Substitutions in a nanobody designed against a putative pre-16S rRNA nuclease

The target is a putative pre-16S rRNA nuclease, or possibly one domain of it, with the sequence: MLDGRIMGLDVGDKTIGVAVSDLMGLTAQGVKTIKRVGKKKDIEELKAIIKEKQVNKIVSGLPKNMNGTLGPQGEKVIKFCELVKAETGIDVEFWDERLSTVAAERSLLEADVSRQKRKKVIDMLAAVIILQGYLDFKINS

The binder is a nanobody (VHH), whose starting sequence is: QLQLVESGGGLVQAGGSMRLSCAASRNIDNYYMGWHRQAPGKQRELVAKISGTRADYADSVKGRFTISRDNTKNTVYLQMNSLKVEDTAVYYCAALDKRTGEEYWGQGTQVTVSS

Predicted structure:
């Protein structure tokens, strides 16, 4: 199924990584890392990106315990995404993010990026990897 | 800088057919080409895309719409059959540069399907 532009999220306690798909739904591209200051202001930043990019679907990573169960961090992500859906009217689908951060770190170590830049880029790259995984799955389904 | 110009839109009755054309200002071999549409009050959505001989469609138009390209004319087409009122939208030609990831849009052409 082709969707319009999809936004990928990596929702953390202190930051939200944001990526969007290209206009053909082939590749995920990093947009920014939002420094969280409060749920309302965080969602206002997301709304701005949604309007600018004309996003009509959201995919969020969902952290799970090693045994596949939902932990406290995953519950926080779900609650935040429920507010996002309420405030934007855009459906949020969850995607397994456990492999995404590892791939992002490997990519940055190969690129010889400074530690401080690496952390900010890792958050954004995690969103890219989450979204790219979703896009690849949809293409092959 | 790639320019895209759509043509062929207009008014059509439900059940009818229409063909949209998108003329590109340059060779299109190195671009993914596609069509988006934006219905009133809705976000823009990808309707069809083509890369080489491979075409993909939104579920809402599968079996009714066909995307094709003529690289010798630098033109992409969207054949729309069995049109429904919900197909009413502005249709935008779109291109994605395979090398740079740069995105290009046409100005749009209005398609109105009346019952």
């Amino acid at each position: 199924m082709l969707d319009g532009r999809i936004m990928g999220l990596d929702v953390g306690d202190k930051t939200i990584g944001v990526a969007v798909s290209d206009l053909m739904g082939l590749t995920a591209q990093g947009v920014k890392t939002i420094k969280r200051v409060g749920k309302k202001k965080d969602i206002e930043e997301l709304k701005a990106i949604i309007k600018e990019k004309q996003v009509n679907k959201i995919v969020s990573g969902l952290p799970k315990n090693m045994n596949g169960t939902l932990g406290p961090q995953g519950e926080k992500v779900i609650k935040f995404c429920e507010l996002v859906k309420a405030e934007t009217g855009i459906d949020v689908e969850f995607w397994d993010e456990r492999l995404s951060t590892v791939a992002a770190e490997r990519s940055l170590l190969e690129a010889d990026v400074s530690r401080q830049k690496r952390k900010k880029v890792i958050d954004m790259l995690a969103a890219v990897i989450i979204l790219q995984g979703y896009l690849d799955f949809k293409i092959n389904s | 800088q790639l320019q895209l110009v759509e043509s062929g839109g207009g008014l059509v009755q439900a059940g009818g057919s229409m063909r949209l054309s998108c003329a590109a200002s340059r060779n299109i071999d190195n671009y993914y080409m596609g069509w988006h549409r934006q219905a009133p009050g809705k976000q823009r959505e990808l309707v069809a895309k083509i890369s080489g001989t491979r075409a993909d469609y939104a579920d809402s138009v599968k079996g009714r719409f066909t995307i094709s390209r003529d690289n010798t004319k630098n033109t992409v087409y969207l054949q729309m059959n069995s049109l429904k009122v919900e197909d009413t939208a502005v249709y935008y030609c779109a291109a994605l540069d395979k090398r740079t990831g740069e995105e290009y849009w046409g100005q749009g052409t209005q398609v109105t399907v009346s019952s």

The site consists mostly of loops and includes the target's N-terminus and the stretch from D22 to Q29, where L23, M24 and L26 form a hydrophobic patch. Numbering is sequential along each chain and follows no antibody scheme. All structures and effects on binding described here are computed, not measured.

In the starting design, the nanobody's H36, A94, E103 and W105 gather around target L23, and E103 also forms a salt bridge with target R5. Nanobody residues L46, K49 and L96 lie against target M24, while Y32 meets target L26. Every substitution below is in the nanobody, and each mutant is made from, and compared with, the best design so far.

The first mutant combines G34W, K49W and A94I, and is predicted to bind far worse. Before the change, G34 in CDR1 grazes target M24, K49 in CDR2 contacts target L2 and M24 and hydrogen-bonds to the latter's backbone, and A94 in CDR3 rests on target L23. The mutant cannot be placed reliably on the target. Crowding by the larger side chains and loss of the lysine's hydrogen bond are both plausible causes.

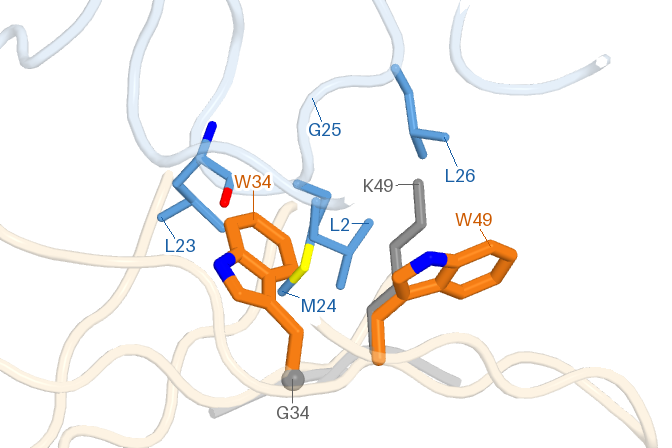
K49W and G34W overlaid on the earlier pose, with old side chains in gray, new ones in orange, and target L2, L23, M24, G25 and L26 in blue. The close-ups each come from a single predicted structure, whose polar contacts are dashed; the description keeps to bonds found in a majority of the models.

Y32F, in CDR1, is predicted to be neutral. Phenylalanine lies against target L26 just as tyrosine does, which suggests that the ring makes this contact and the hydroxyl adds little. The starting design, with Y32, remains the best design so far.

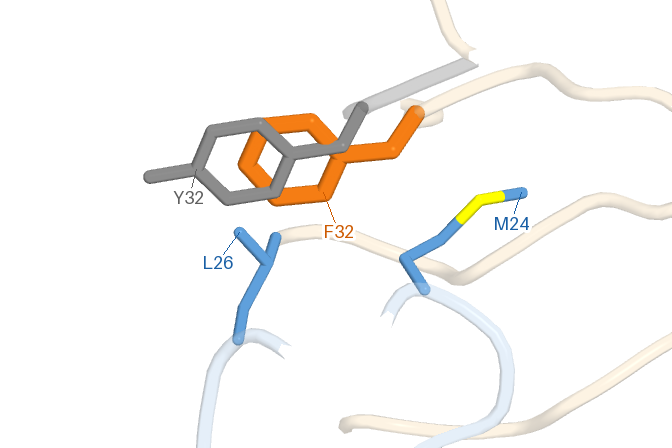
Y32F beside target M24 and L26.

With G52N, L96A and E103M together, the nanobody is far less likely to bind, by the model. G52 has no stable target contact, but in CDR3, L96 touches target D22 and M24, and E103 pairs with target R5 and hydrogen-bonds to the backbone of target L23. Alanine removes most of the leucine's hydrophobic surface, and methionine cannot replace a carboxylate. Either loss could explain why no dependable binding arrangement emerges.

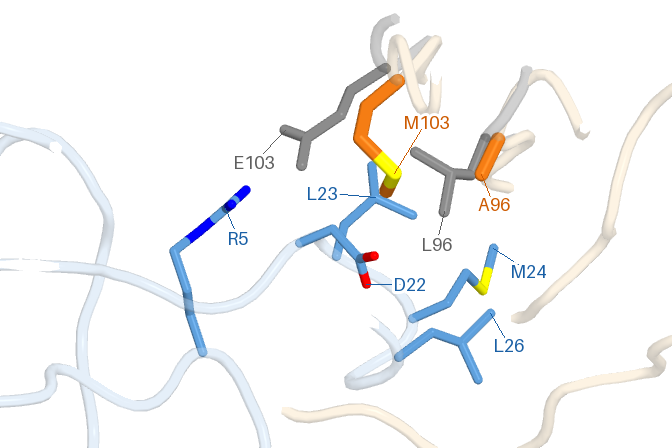
E103M and L96A overlaid on the earlier pose, near target R5, D22, L23, M24 and L26.

The combination of G34I, A58R and A95V is predicted to be strongly deleterious. The original residues only brush the target: G34 at target M24, A58 at target L2, and A95 at target L23 and M24. Enlarging them leaves the position of the nanobody uncertain, perhaps because a light contact does not always mean there is room to grow.

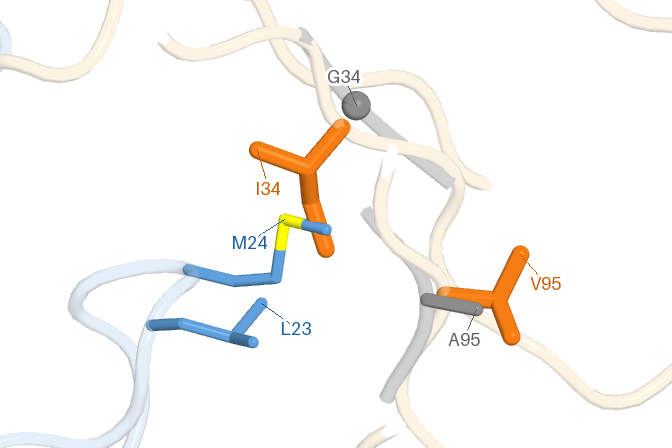
G34I and A95V overlaid on the earlier pose, with target L23 and M24.

A mutant carrying G34S, L96R and E103D is predicted to bind much worse. Serine adds a hydroxyl near target M24, arginine puts a charge where leucine met target D22 and M24, and aspartate shortens the side chain that reached target R5 and L23. Arginine could in principle pair with target D22, but no convincing complex supports this, and the individual effects cannot be separated.

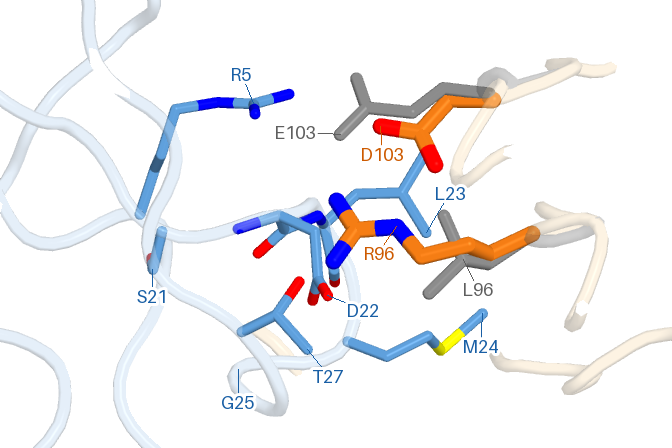
L96R and E103D overlaid on the earlier pose, with target residues including R5, D22, L23 and M24.

Y32H, G34R and A94Y make binding much less likely, by the model. The ring beside target L26 becomes smaller and more polar, while the small residues facing target M24 and L23 become bulky. The new contacts cannot be assigned with confidence, so crowding around the target loop is only a possible explanation.

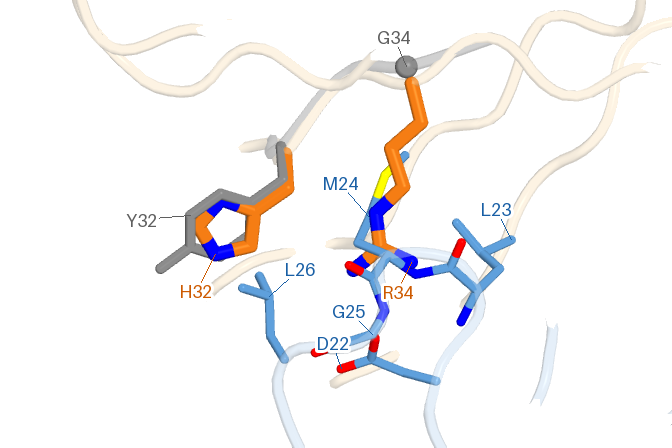
G34R and Y32H overlaid on the earlier pose, along target D22 to L26.

For A58M, A95F and L96S, the predicted effect is strongly deleterious. Both alanines, previously in glancing contact with the target, gain large side chains, and the leucine against target D22 and M24 becomes small and polar. The complex is poorly defined, which may reflect lost hydrophobic contact, added bulk or both.

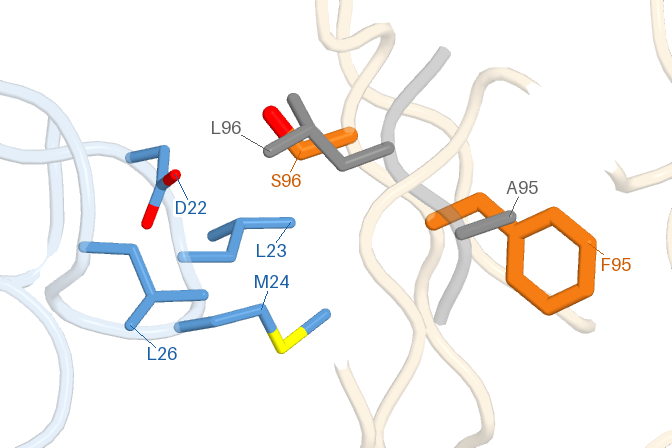
L96S and A95F with target D22, L23, M24 and L26.

The CDR2 mutant with S51V and T53G is predicted to bind better. S51 has no consistent contact with the target, whereas V51 rests against target L26. Position 53 makes no lasting contact before or after, and framework residue Q43 loses its contact with target Q54. Extra hydrophobic cover for target L26 is a reasonable explanation, although the glycine may also contribute through the shape of the loop. Both substitutions are carried forward.

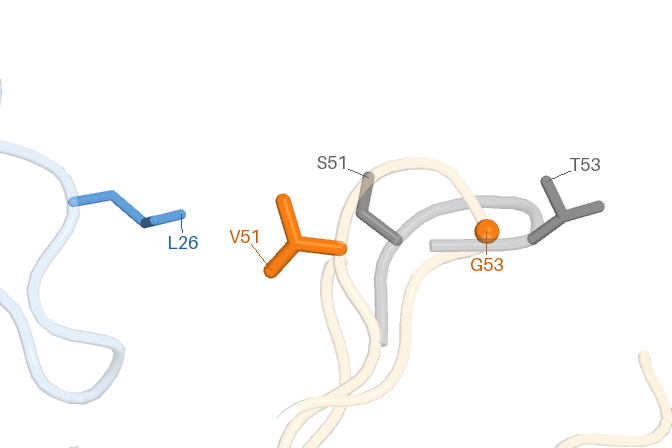
S51V and T53G with target L26.

Adding D56M, A58F and L96K gives a mutant that is predicted to bind worse. The nanobody shifts, and several new contacts look attractive. K96 forms a salt bridge with target D22 and a hydrogen bond to target T27, F58 meets target I139 with both packing and a backbone hydrogen bond, and K49 reaches target L26. Position 56 trades target L2 for target D136. However, position 96 leaves target M24, H36 and A94 no longer pack against target L23, and L46 loses target L2. The gains apparently fail to offset these hydrophobic losses, and the substitutions are not kept.

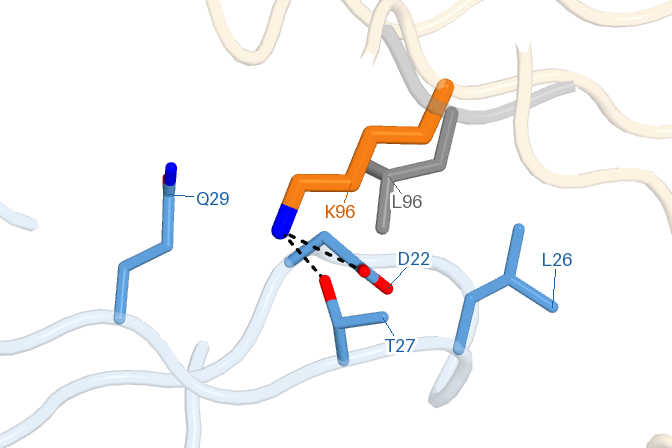
L96K with target D22, L26, T27 and Q29, the earlier binder overlaid on the new pose.

L96F alone is predicted to bind far worse. Leucine fits against target D22 and M24, but with phenylalanine the nanobody has no well-defined placement. Since both residues are hydrophobic, the size or flat shape of the ring is the likely difficulty.

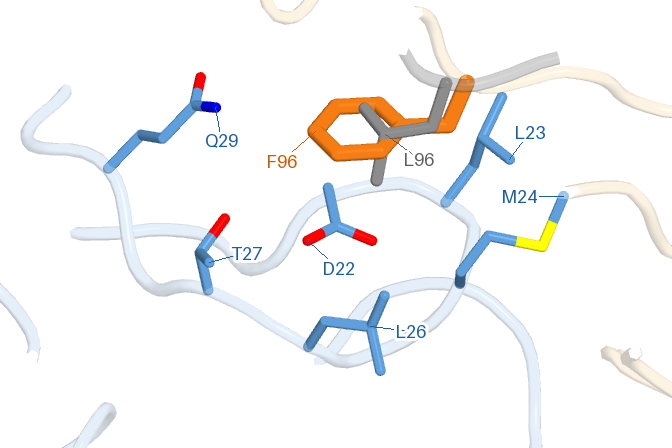
L96F among target D22, L23, M24, L26, T27 and Q29.

E103Y alone is predicted to be beneficial. The glutamate's salt bridge with target R5 and hydrogen bond to the backbone of target L23 disappear, and tyrosine lies across target L23 and M24. The nanobody also shifts: H36 leaves target L23 to hydrogen-bond with target D3, and R44 exchanges its backbone hydrogen bond to target N56 for packing and a backbone-to-backbone hydrogen bond with target D3. The ring seems to suit the hydrophobic loop, though some benefit may come from the rearranged framework contacts. Y103 joins V51 and G53 in the best design so far.

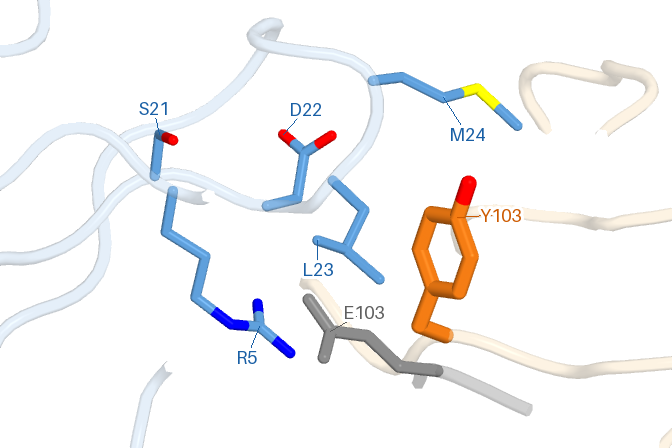
E103Y with target R5, S21, D22, L23 and M24.

With L96V, the design is far less likely to bind, by the model. L96 now spans target D22, M24 and L26, whereas the valine mutant yields no trustworthy complex. Valine is shorter and branches closer to the backbone, so it probably cannot fill the same space.

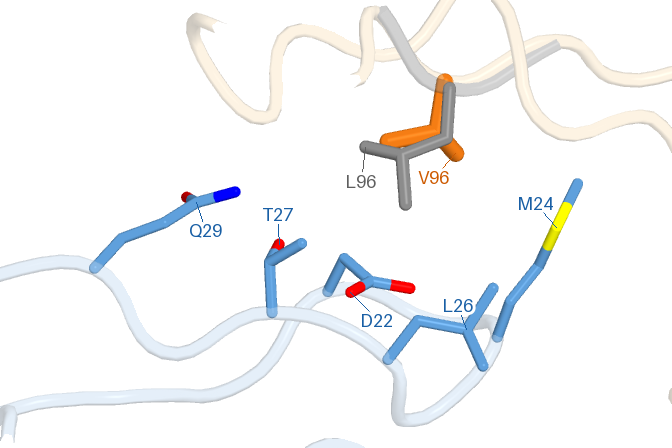
L96V overlaid on the earlier pose, with target D22, M24, L26, T27 and Q29.

Together, R54M, A58N and A94L are predicted to be strongly deleterious. At this stage R54 hydrogen-bonds to the backbone of target I139, while A58 and A94 lightly touch target M1 and M24, respectively. A methionine side chain cannot donate that hydrogen bond, and leucine may crowd the loop, but the mutant's placement is too uncertain to tell.

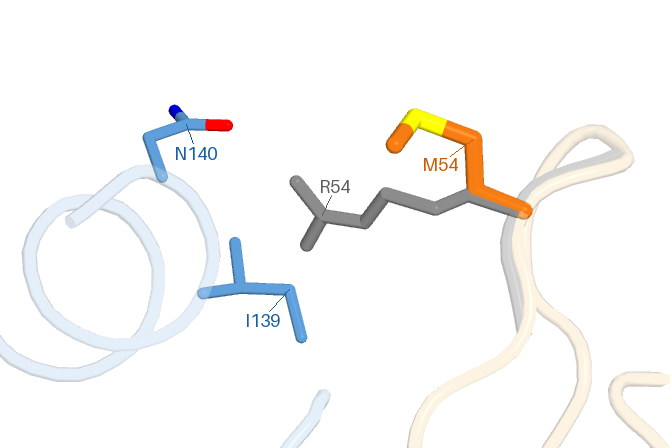
R54M overlaid on the earlier pose, near target I139 and N140.

The mutant with G52N, A55G and D97N is more likely to bind, by the model. None of these positions holds a stable target contact before or after, so direct contacts do not explain the result. Elsewhere, V51 gains contact with target I139 as R54 loses its hydrogen bond to that residue's backbone, which may indicate a small adjustment of CDR2. All three substitutions are carried forward, with their separate contributions unknown.

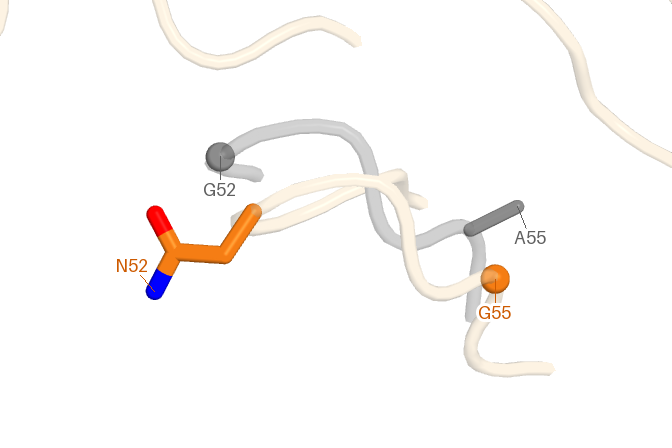
G52N and A55G, with no target residue near enough to be drawn.

Introducing A94F, L96H and G101D produces a design predicted to bind far worse. Beforehand, A94 skims target M24, L96 contacts target D22, M24 and L26, and the backbone of G101 hydrogen-bonds to target Q29. No reliable complex is found afterwards. Bulk at 94, a polar ring at 96 and reduced backbone freedom at 101 could each contribute, and none of the substitutions is kept.

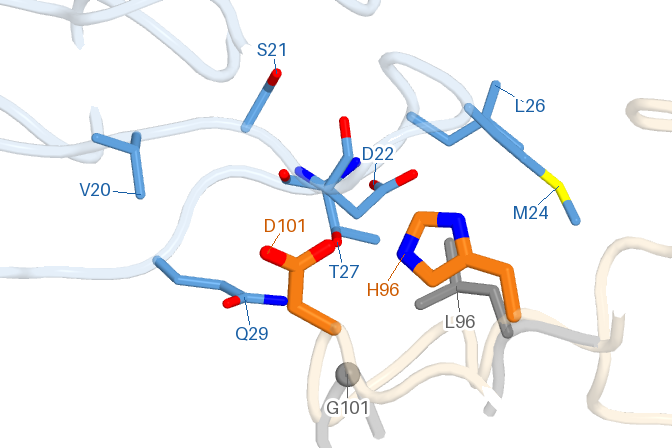
L96H and G101D overlaid on the earlier pose, with target residues including D22, M24, L26 and Q29.

The best design overall carries S51V, G52N, T53G, A55G, D97N and E103Y. It is predicted to bind far better than the starting design, and its interface is modelled with confidence. Its sequence is: QLQLVESGGGLVQAGGSMRLSCAASRNIDNYYMGWHRQAPGKQRELVAKIVNGRGDYADSVKGRFTISRDNTKNTVYLQMNSLKVEDTAVYYCAALNKRTGEYYWGQGTQVTVSS

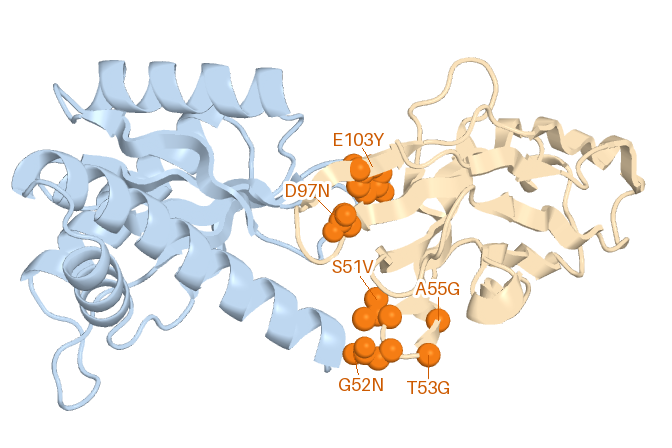
The whole final complex, with the target in pale blue, the binder in pale orange and the side chains that differ from the start as orange spheres.

Against this target, the predictions favor a closely fitted hydrophobic surface over L23, M24 and L26. In the nanobody, this means leucine at 96 against target D22, M24 and L26, tyrosine at 103 across target L23 and M24, and valine at 51 against target L26 and I139, although the valine is assessed only alongside G53. Either tyrosine or phenylalanine serves at 32, and W105 and L46 complete the cover. Polar contacts surround this patch: K49 bonds to the backbone of target M24, the G101 backbone to target Q29, and framework residues H36, R44 and L46 to target D3, with R44 also forming a salt bridge there. N52, G55 and N97 are favored as a group, apparently indirectly.

The predictions argue most clearly against replacing L96, where even phenylalanine or valine alone is strongly deleterious. Every mutant that enlarges G34, A58, A94 or A95 is also predicted to bind worse, though always with other substitutions present, so keeping these residues small is a more tentative recommendation. Where a salt bridge comes at the expense of contact with target L23 and M24, the predictions favor the design that covers the hydrophobic loop.